# Nanobody design review: muconolactone Delta-isomerase

The target was muconolactone Delta-isomerase from Actinomycetes.

Target sequence: MEFLVRTENLLPPETSDETRERLRAAERERAQQLRAAGTLKRLWRVPGRNATVGLYEAEDPAVLHEALTSLPMWKWMDVRVEALATHPQER

Starting nanobody sequence: EVQLVESGGGLVQPGGSLTLSCAASGFTISDYYMAWYRQAPGKKRELVAGIGPYGRLVYMDSVKGRFTISRDNAKNSVYLQMNSLRAEDTAVYYCAASGSKGLFLEYWGQGTLVTVSS

Predicted complex (target, then binder):
Amino acid sequence: MEFLVRTENLLPPETSDETRERLRAAERERAQQLRAAGTLKRLWRVPGRNATVGLYEAEDPAVLHEALTSLPMWKWMDVRVEALATHPQER
Amino acid sequence: EVQLVESGGGLVQPGGSLTLSCAASGFTISDYYMAWYRQAPGKKRELVAGIGPYGRLVYMDSVKGRFTISRDNAKNSVYLQMNSLRAEDTAVYYCAASGSKGLFLEYWGQGTLVTVSS
Repeated sequence: MEFLVRTENLLPPETSDETRERLRAAERERAQQLRAAGTLKRLWRVPGRNATVGLYEAEDPAVLHEALTSLPMWKWMDVRVEALATHPQER
Repeated sequence: EVQLVESGGGLVQPGGSLTLSCAASGFTISDYYMAWYRQAPGKKRELVAGIGPYGRLVYMDSVKGRFTISRDNAKNSVYLQMNSLRAEDTAVYYCAASGSKGLFLEYWGQGTLVTVSS
């Protein structure tokens, strides 16, 4: 199943540059692992917001949830998930 | 014009409760991160609680279980319910909102004073 995942990052602006960069580096590394596993298919940045859109593929919502909660930024992520079905015009 | 107006501050005894309100105008709060910050004398301004556009709640550790942030989209308002107040909660409380110009927490209210004292 494919899922469109919208994320707003709520990391406080007063977070030190060192902590912010450490979290970003860890997030990037975990995202690369999810991409290699075929779970994370594509990411977009939303211009003007501390936000991303991700296209995920997982067998079910529980597998998707495990992937999302494994991200280092999870405690600061405000997430909306939309499950997607194959459109008839794509068959 | 974007405005955030706080109200509900005052003097309260330890163990008491207060509800802070933040009325927003000039934008629709449902699409934005809304937060309460506080600043005590001689201290840096610090995050107290936040509510994301998709409903994620964030609290500083010292207020978890005592404070509750909420939003009422119909009234375009954000609230902070403060229970079991302590002397260390004495501060000016500010409502803040993320903006659309690439700056996090672009808009701020004027603040409302909360004093917790015997």

All structures here were predicted, and every outcome was computed from them rather than measured.

## The binder's CDR1 and CDR3

Trial 1, Y33→F in CDR1 (numbered sequentially along the chain), ranked lower than the starting design. Y33 had rested against target L10, but the variant could not be placed reliably on the target. The swap removed only a hydroxyl, which suggests that this group mattered, although the contacts did not show how.

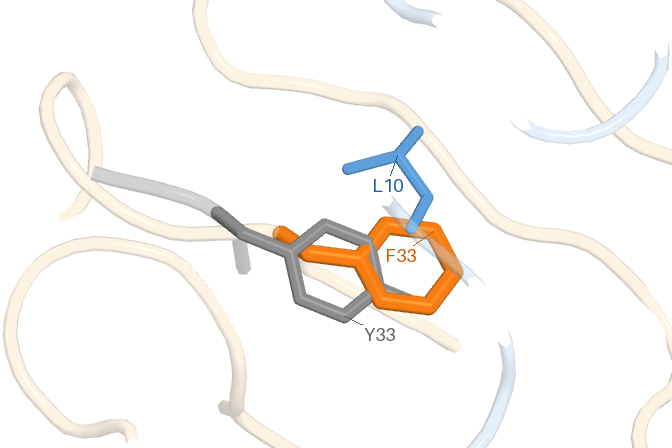
Y33→F beside target L10, with the old side chain in gray, the new one in orange and the target in blue. In every panel, a dashed line is a polar contact in that particular model; the description keeps to bonds found in a majority of the models.

In trial 2, K101→G in CDR3 ranked higher and was carried forward. The lysine had only grazed target G48, and the glycine lay loosely near target E8, N9, R49 and N50. Around it, the binder's G99 backbone gained a hydrogen bond to target R49, S100 paired backbone to backbone with target N50, and L103 settled against N50. Binder D31 lost its bond to target R49, P53 its packing against target E8, and R56 its bond to the target K75 backbone. Glycine's small size and flexibility probably let CDR3 fit well enough to outweigh those losses.

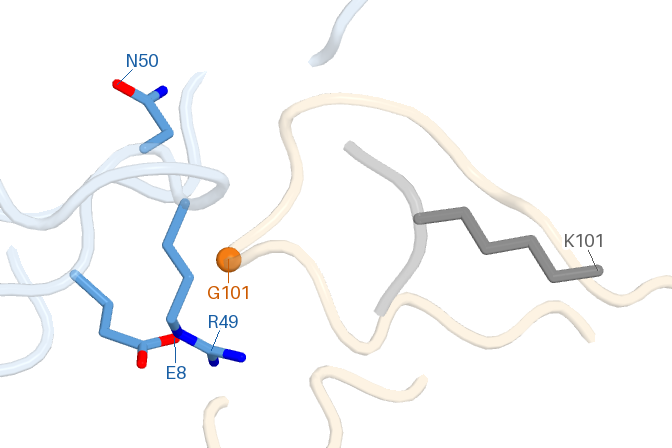
K101→G near target E8, R49 and N50, with the old binder overlaid on the new pose.

Trial 3 made the CDR3 swap L105→G, which was computed to be strongly unfavorable. L105 had lain against target P13, and without it no dependable binding arrangement emerged. Leucine against a proline ring buries nonpolar surface, which may have anchored this end of the loop.

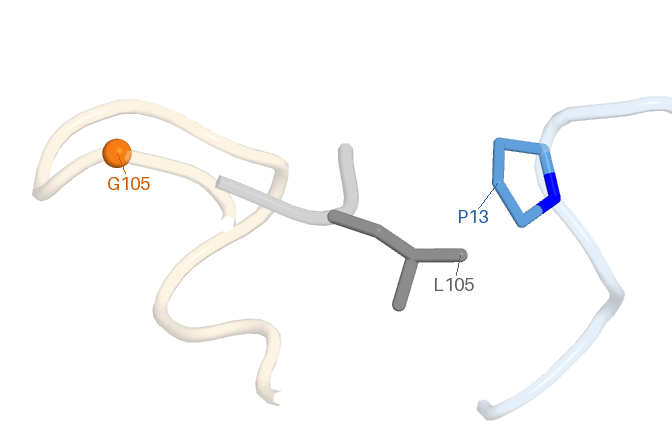
L105→G beside target P13, with the variant overlaid on the earlier pose.

## CDR2 and CDR3 beside target D78 and R49

The CDR2 swap P53→S, in trial 4, was expected to enhance affinity and joined G101 in the best design so far. Proline had only brushed target E8 and D78, whereas serine hydrogen-bonded to D78 through its backbone. Proline lacks a backbone NH, so making that donor available plausibly explains the gain.

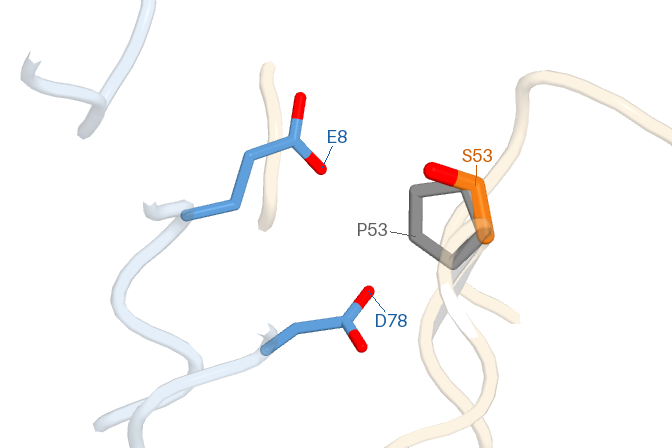
P53→S with target E8 and D78.

Trial 5, G101→R, ranked lower than the best design so far. Arginine made only glancing contact with target G48, R49 and N50, and the backbone bonds from binder G99 to target R49 and binder S100 to target N50 disappeared. The long side chain seemed to disturb the loop shape that glycine allowed.

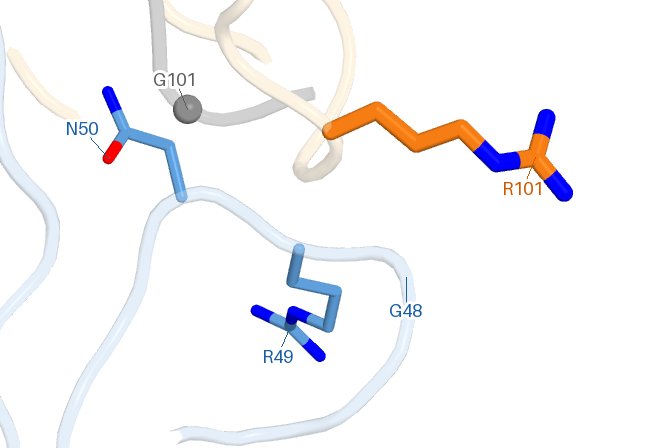
G101→R near target G48, R49 and N50, with the old binder overlaid on the new pose.

In trial 6, G52→K in CDR2 was expected to reduce affinity sharply. Glycine had sat just within reach of target L10 and D78, and the lysine variant had no reliable placement. There may have been too little room for a long side chain.

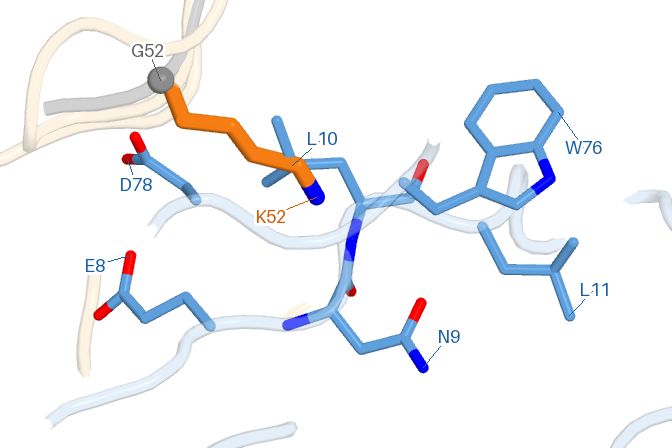
G52→K overlaid on the earlier pose, among target residues including L10, W76 and D78.

Trial 7 tried G52→Y, which ranked far lower. Glycine's light contacts with target L10 and D78 again gave way to an uncertain complex. With charged and aromatic replacements faring alike, crowding or a need for glycine's backbone freedom seemed likelier than a charge effect.

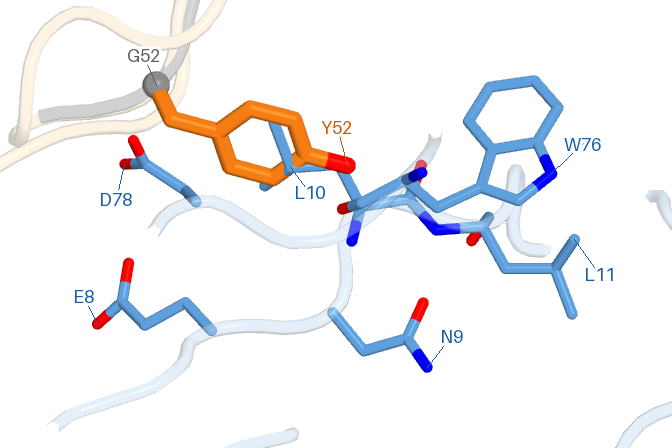
G52→Y overlaid on the earlier pose, among target residues including L10, W76 and D78.

Trial 8 restored the starting lysine with G101→K and was computed to be unfavorable. Lysine skimmed target G48 and R49, while binder G99 and S100 lost their backbone bonds to target R49 and N50. This echoed the arginine result and supported the idea that G101 acted through its neighbors.

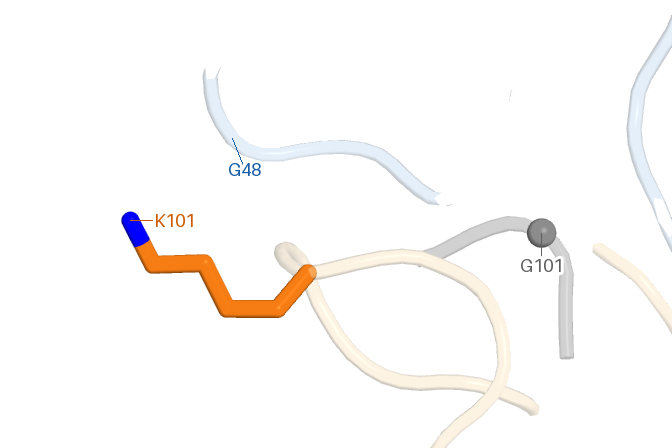
G101→K near target G48, with the old binder overlaid on the new pose.

## Around target L10, E8 and N50

With Y33→I, trial 9 ranked far lower. Isoleucine still leaned on target L10, and new contacts appeared: binder L47 with target P12, binder V58 with target L10, and a hydrogen bond from binder S53 to target E8. However, binder G99 lost its bond to target R49. That loss may not explain so large a drop, but together with the phenylalanine result, the trial suggested that hydrophobic contact alone could not replace tyrosine.

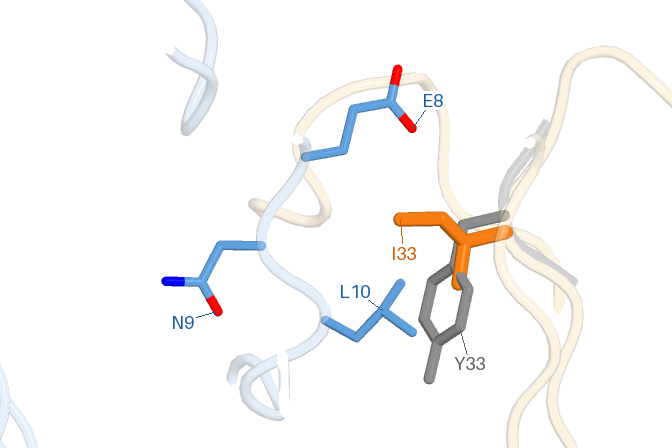
Y33→I with target E8, N9 and L10.

Trial 10, S53→Y, was expected to reduce affinity. Tyrosine kept the backbone bond to target D78, pressed against target E8 and R49, and hydrogen-bonded to R49. These added contacts did not explain the decline, though fitting a bulky ring among charged residues may have carried a cost.

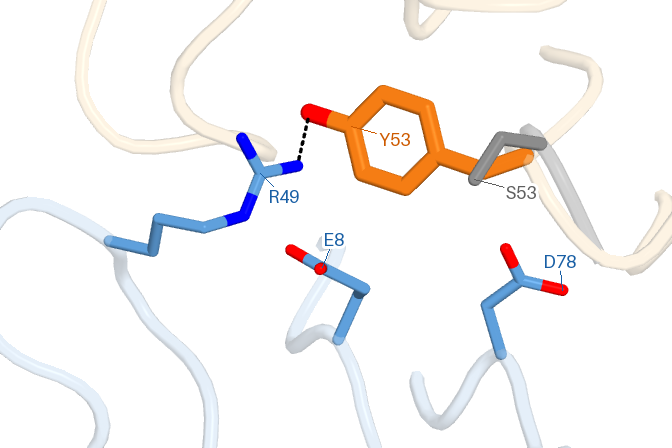
S53→Y with target E8, R49 and D78.

In trial 11, the CDR3 swap S100→V left the ranking essentially unchanged, and serine was retained. Either residue bonded backbone to backbone with target N50, an interaction that apparently depended little on which side chain was attached.

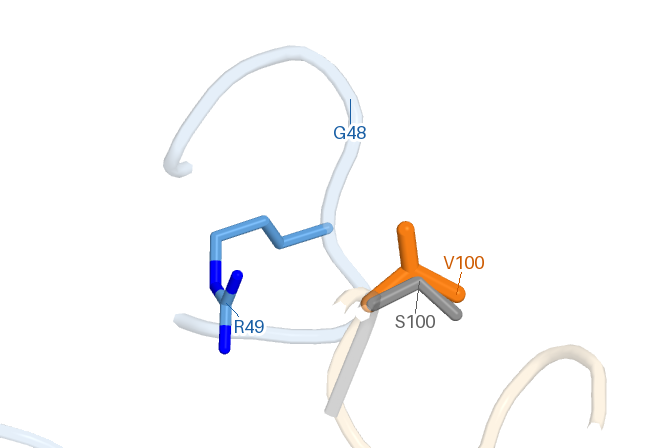
S100→V with target G48 and R49.

## The target's W74–R80 stretch and P13 loop

Trial 12 introduced R56→A in CDR2 and was computed to be highly unfavorable. Arginine had stretched across target L10, W74, K75, M77 and D78, hydrogen-bonding to the backbones of W74 and M77. Alanine kept only the packing and backbone bond with D78. Arginine's long stem and donor-rich tip probably suited this surface by covering it while reaching exposed carbonyls.

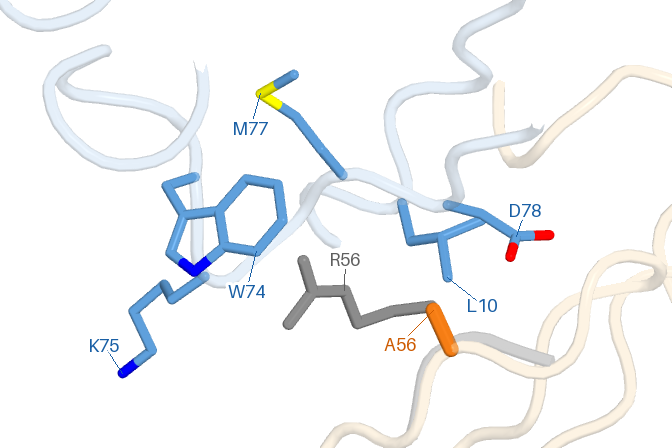
R56→A with target L10, W74, K75, M77 and D78.

G102→D in CDR3 ranked far lower in trial 13. Glycine had lightly touched target L11 and P13. Aspartate found no lasting partner, and binder S100 lost its backbone bond to target N50. As at position 101, adding a side chain may have shifted the loop.

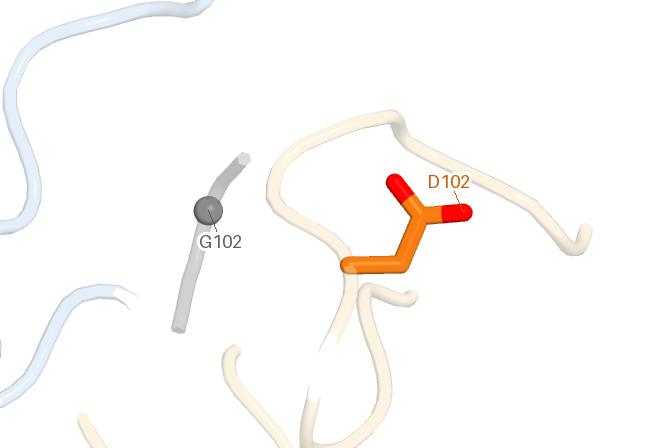
G102→D with the old binder overlaid on the new pose and no target residue close enough to draw.

Trial 14, R56→H, was expected to reduce affinity greatly. Histidine hydrogen-bonded to the backbones of target K75 and M77 and stayed against M77 and D78, but lost arginine's contacts with L10 and W74. Hydrogen bonding without the same reach appeared insufficient.

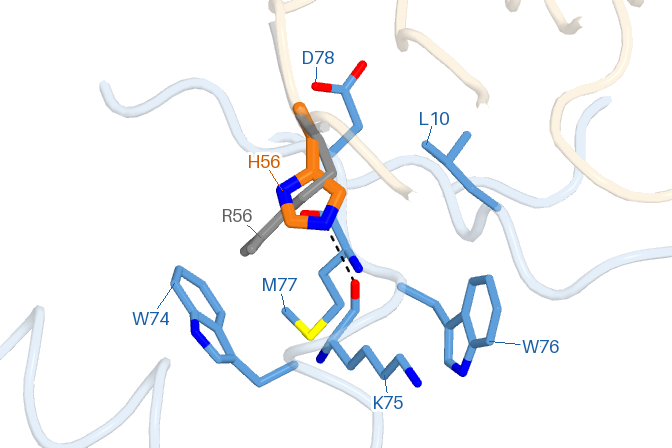
R56→H with target L10 and W74 through D78.

In trial 15, F104→R in CDR3 was computed to be favorable and was kept alongside S53 and G101. Although F104 had touched target L10 and P13 in the starting design, it had no persistent contact by this stage, and arginine made none either. The contacts therefore left the gain unexplained. An exposed position may simply have suited a charged residue better.

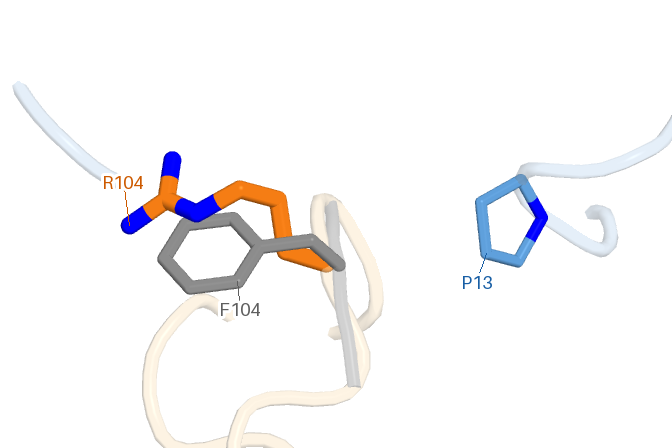
F104→R near target P13.

Trial 16, R56→S, ranked far lower than the best design so far, which now carried R104. Serine hydrogen-bonded to target D78 and the M77 backbone but gave up L10 and W74. Every shorter replacement had lost those same partners, again pointing to the value of arginine's length.

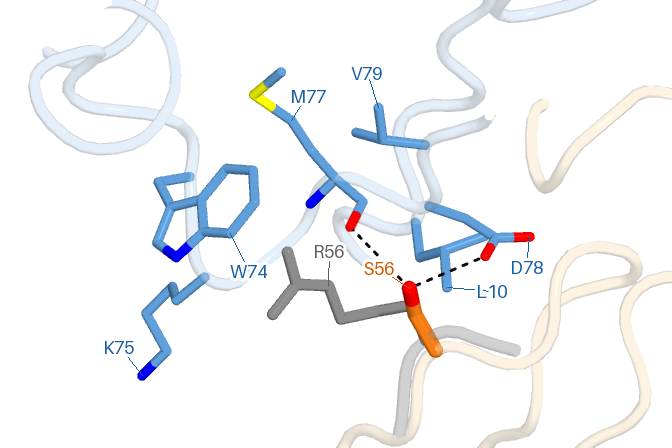
R56→S with target L10, W74, K75, M77, D78 and V79.

The CDR2 swap Y54→N, in trial 17, was computed to be strongly unfavorable. Tyrosine had nestled against target R6, D78, V79 and R80, with its backbone bonded to D78. The asparagine variant could not be positioned with confidence. A small amide probably could not replace the broad ring on this strand surface.

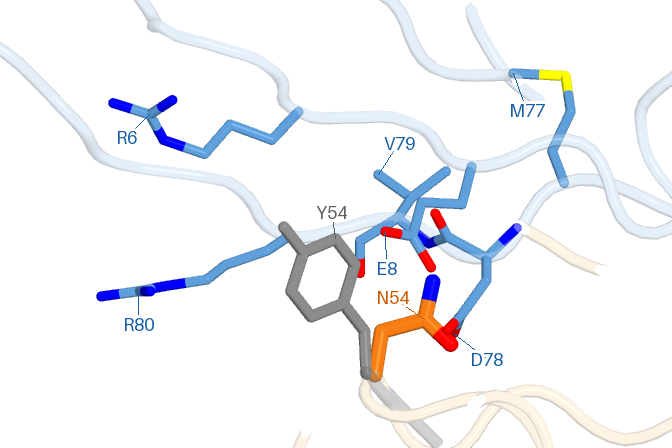
Y54→N overlaid on the earlier pose, with target R6, E8 and M77 through R80.

## The interface as a whole

The best design overall came from trial 15. It combined P53→S, K101→G and F104→R, ranked far higher than the start, and had a confidently predicted interface.

Final nanobody sequence: EVQLVESGGGLVQPGGSLTLSCAASGFTISDYYMAWYRQAPGKKRELVAGIGSYGRLVYMDSVKGRFTISRDNAKNSVYLQMNSLRAEDTAVYYCAASGSGGLRLEYWGQGTLVTVSS

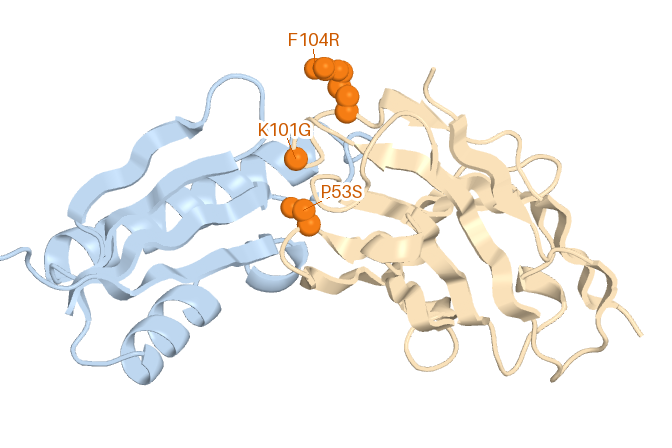
The final complex, with the target in pale blue, the binder in pale orange and the side chains changed from the start as orange spheres.

The predictions favored a CDR2 whose backbone bonded to target D78 along binder positions 53–56. That meant glycine at 52, a small residue with a backbone NH such as serine at 53, tyrosine at 54 against target R6 and R80, and arginine at 56 reaching target L10 and W74. Binder Y33 was preferred against target L10. Framework Y37 met target E14, and framework L47 and V58 met target W76, though these positions were never varied.

In CDR3, the predictions favored glycines at 101 and 102, apparently letting binder G99, S100 and L103 engage target R49 and N50, along with leucine at 105 against target P13. Position 100 accepted serine or valine, and arginine outranked phenylalanine at 104. The binder swaps to avoid were those that added bulk at 52, 53, 101 or 102, shortened Y54, R56 or L105, or put a purely hydrophobic side chain at 33.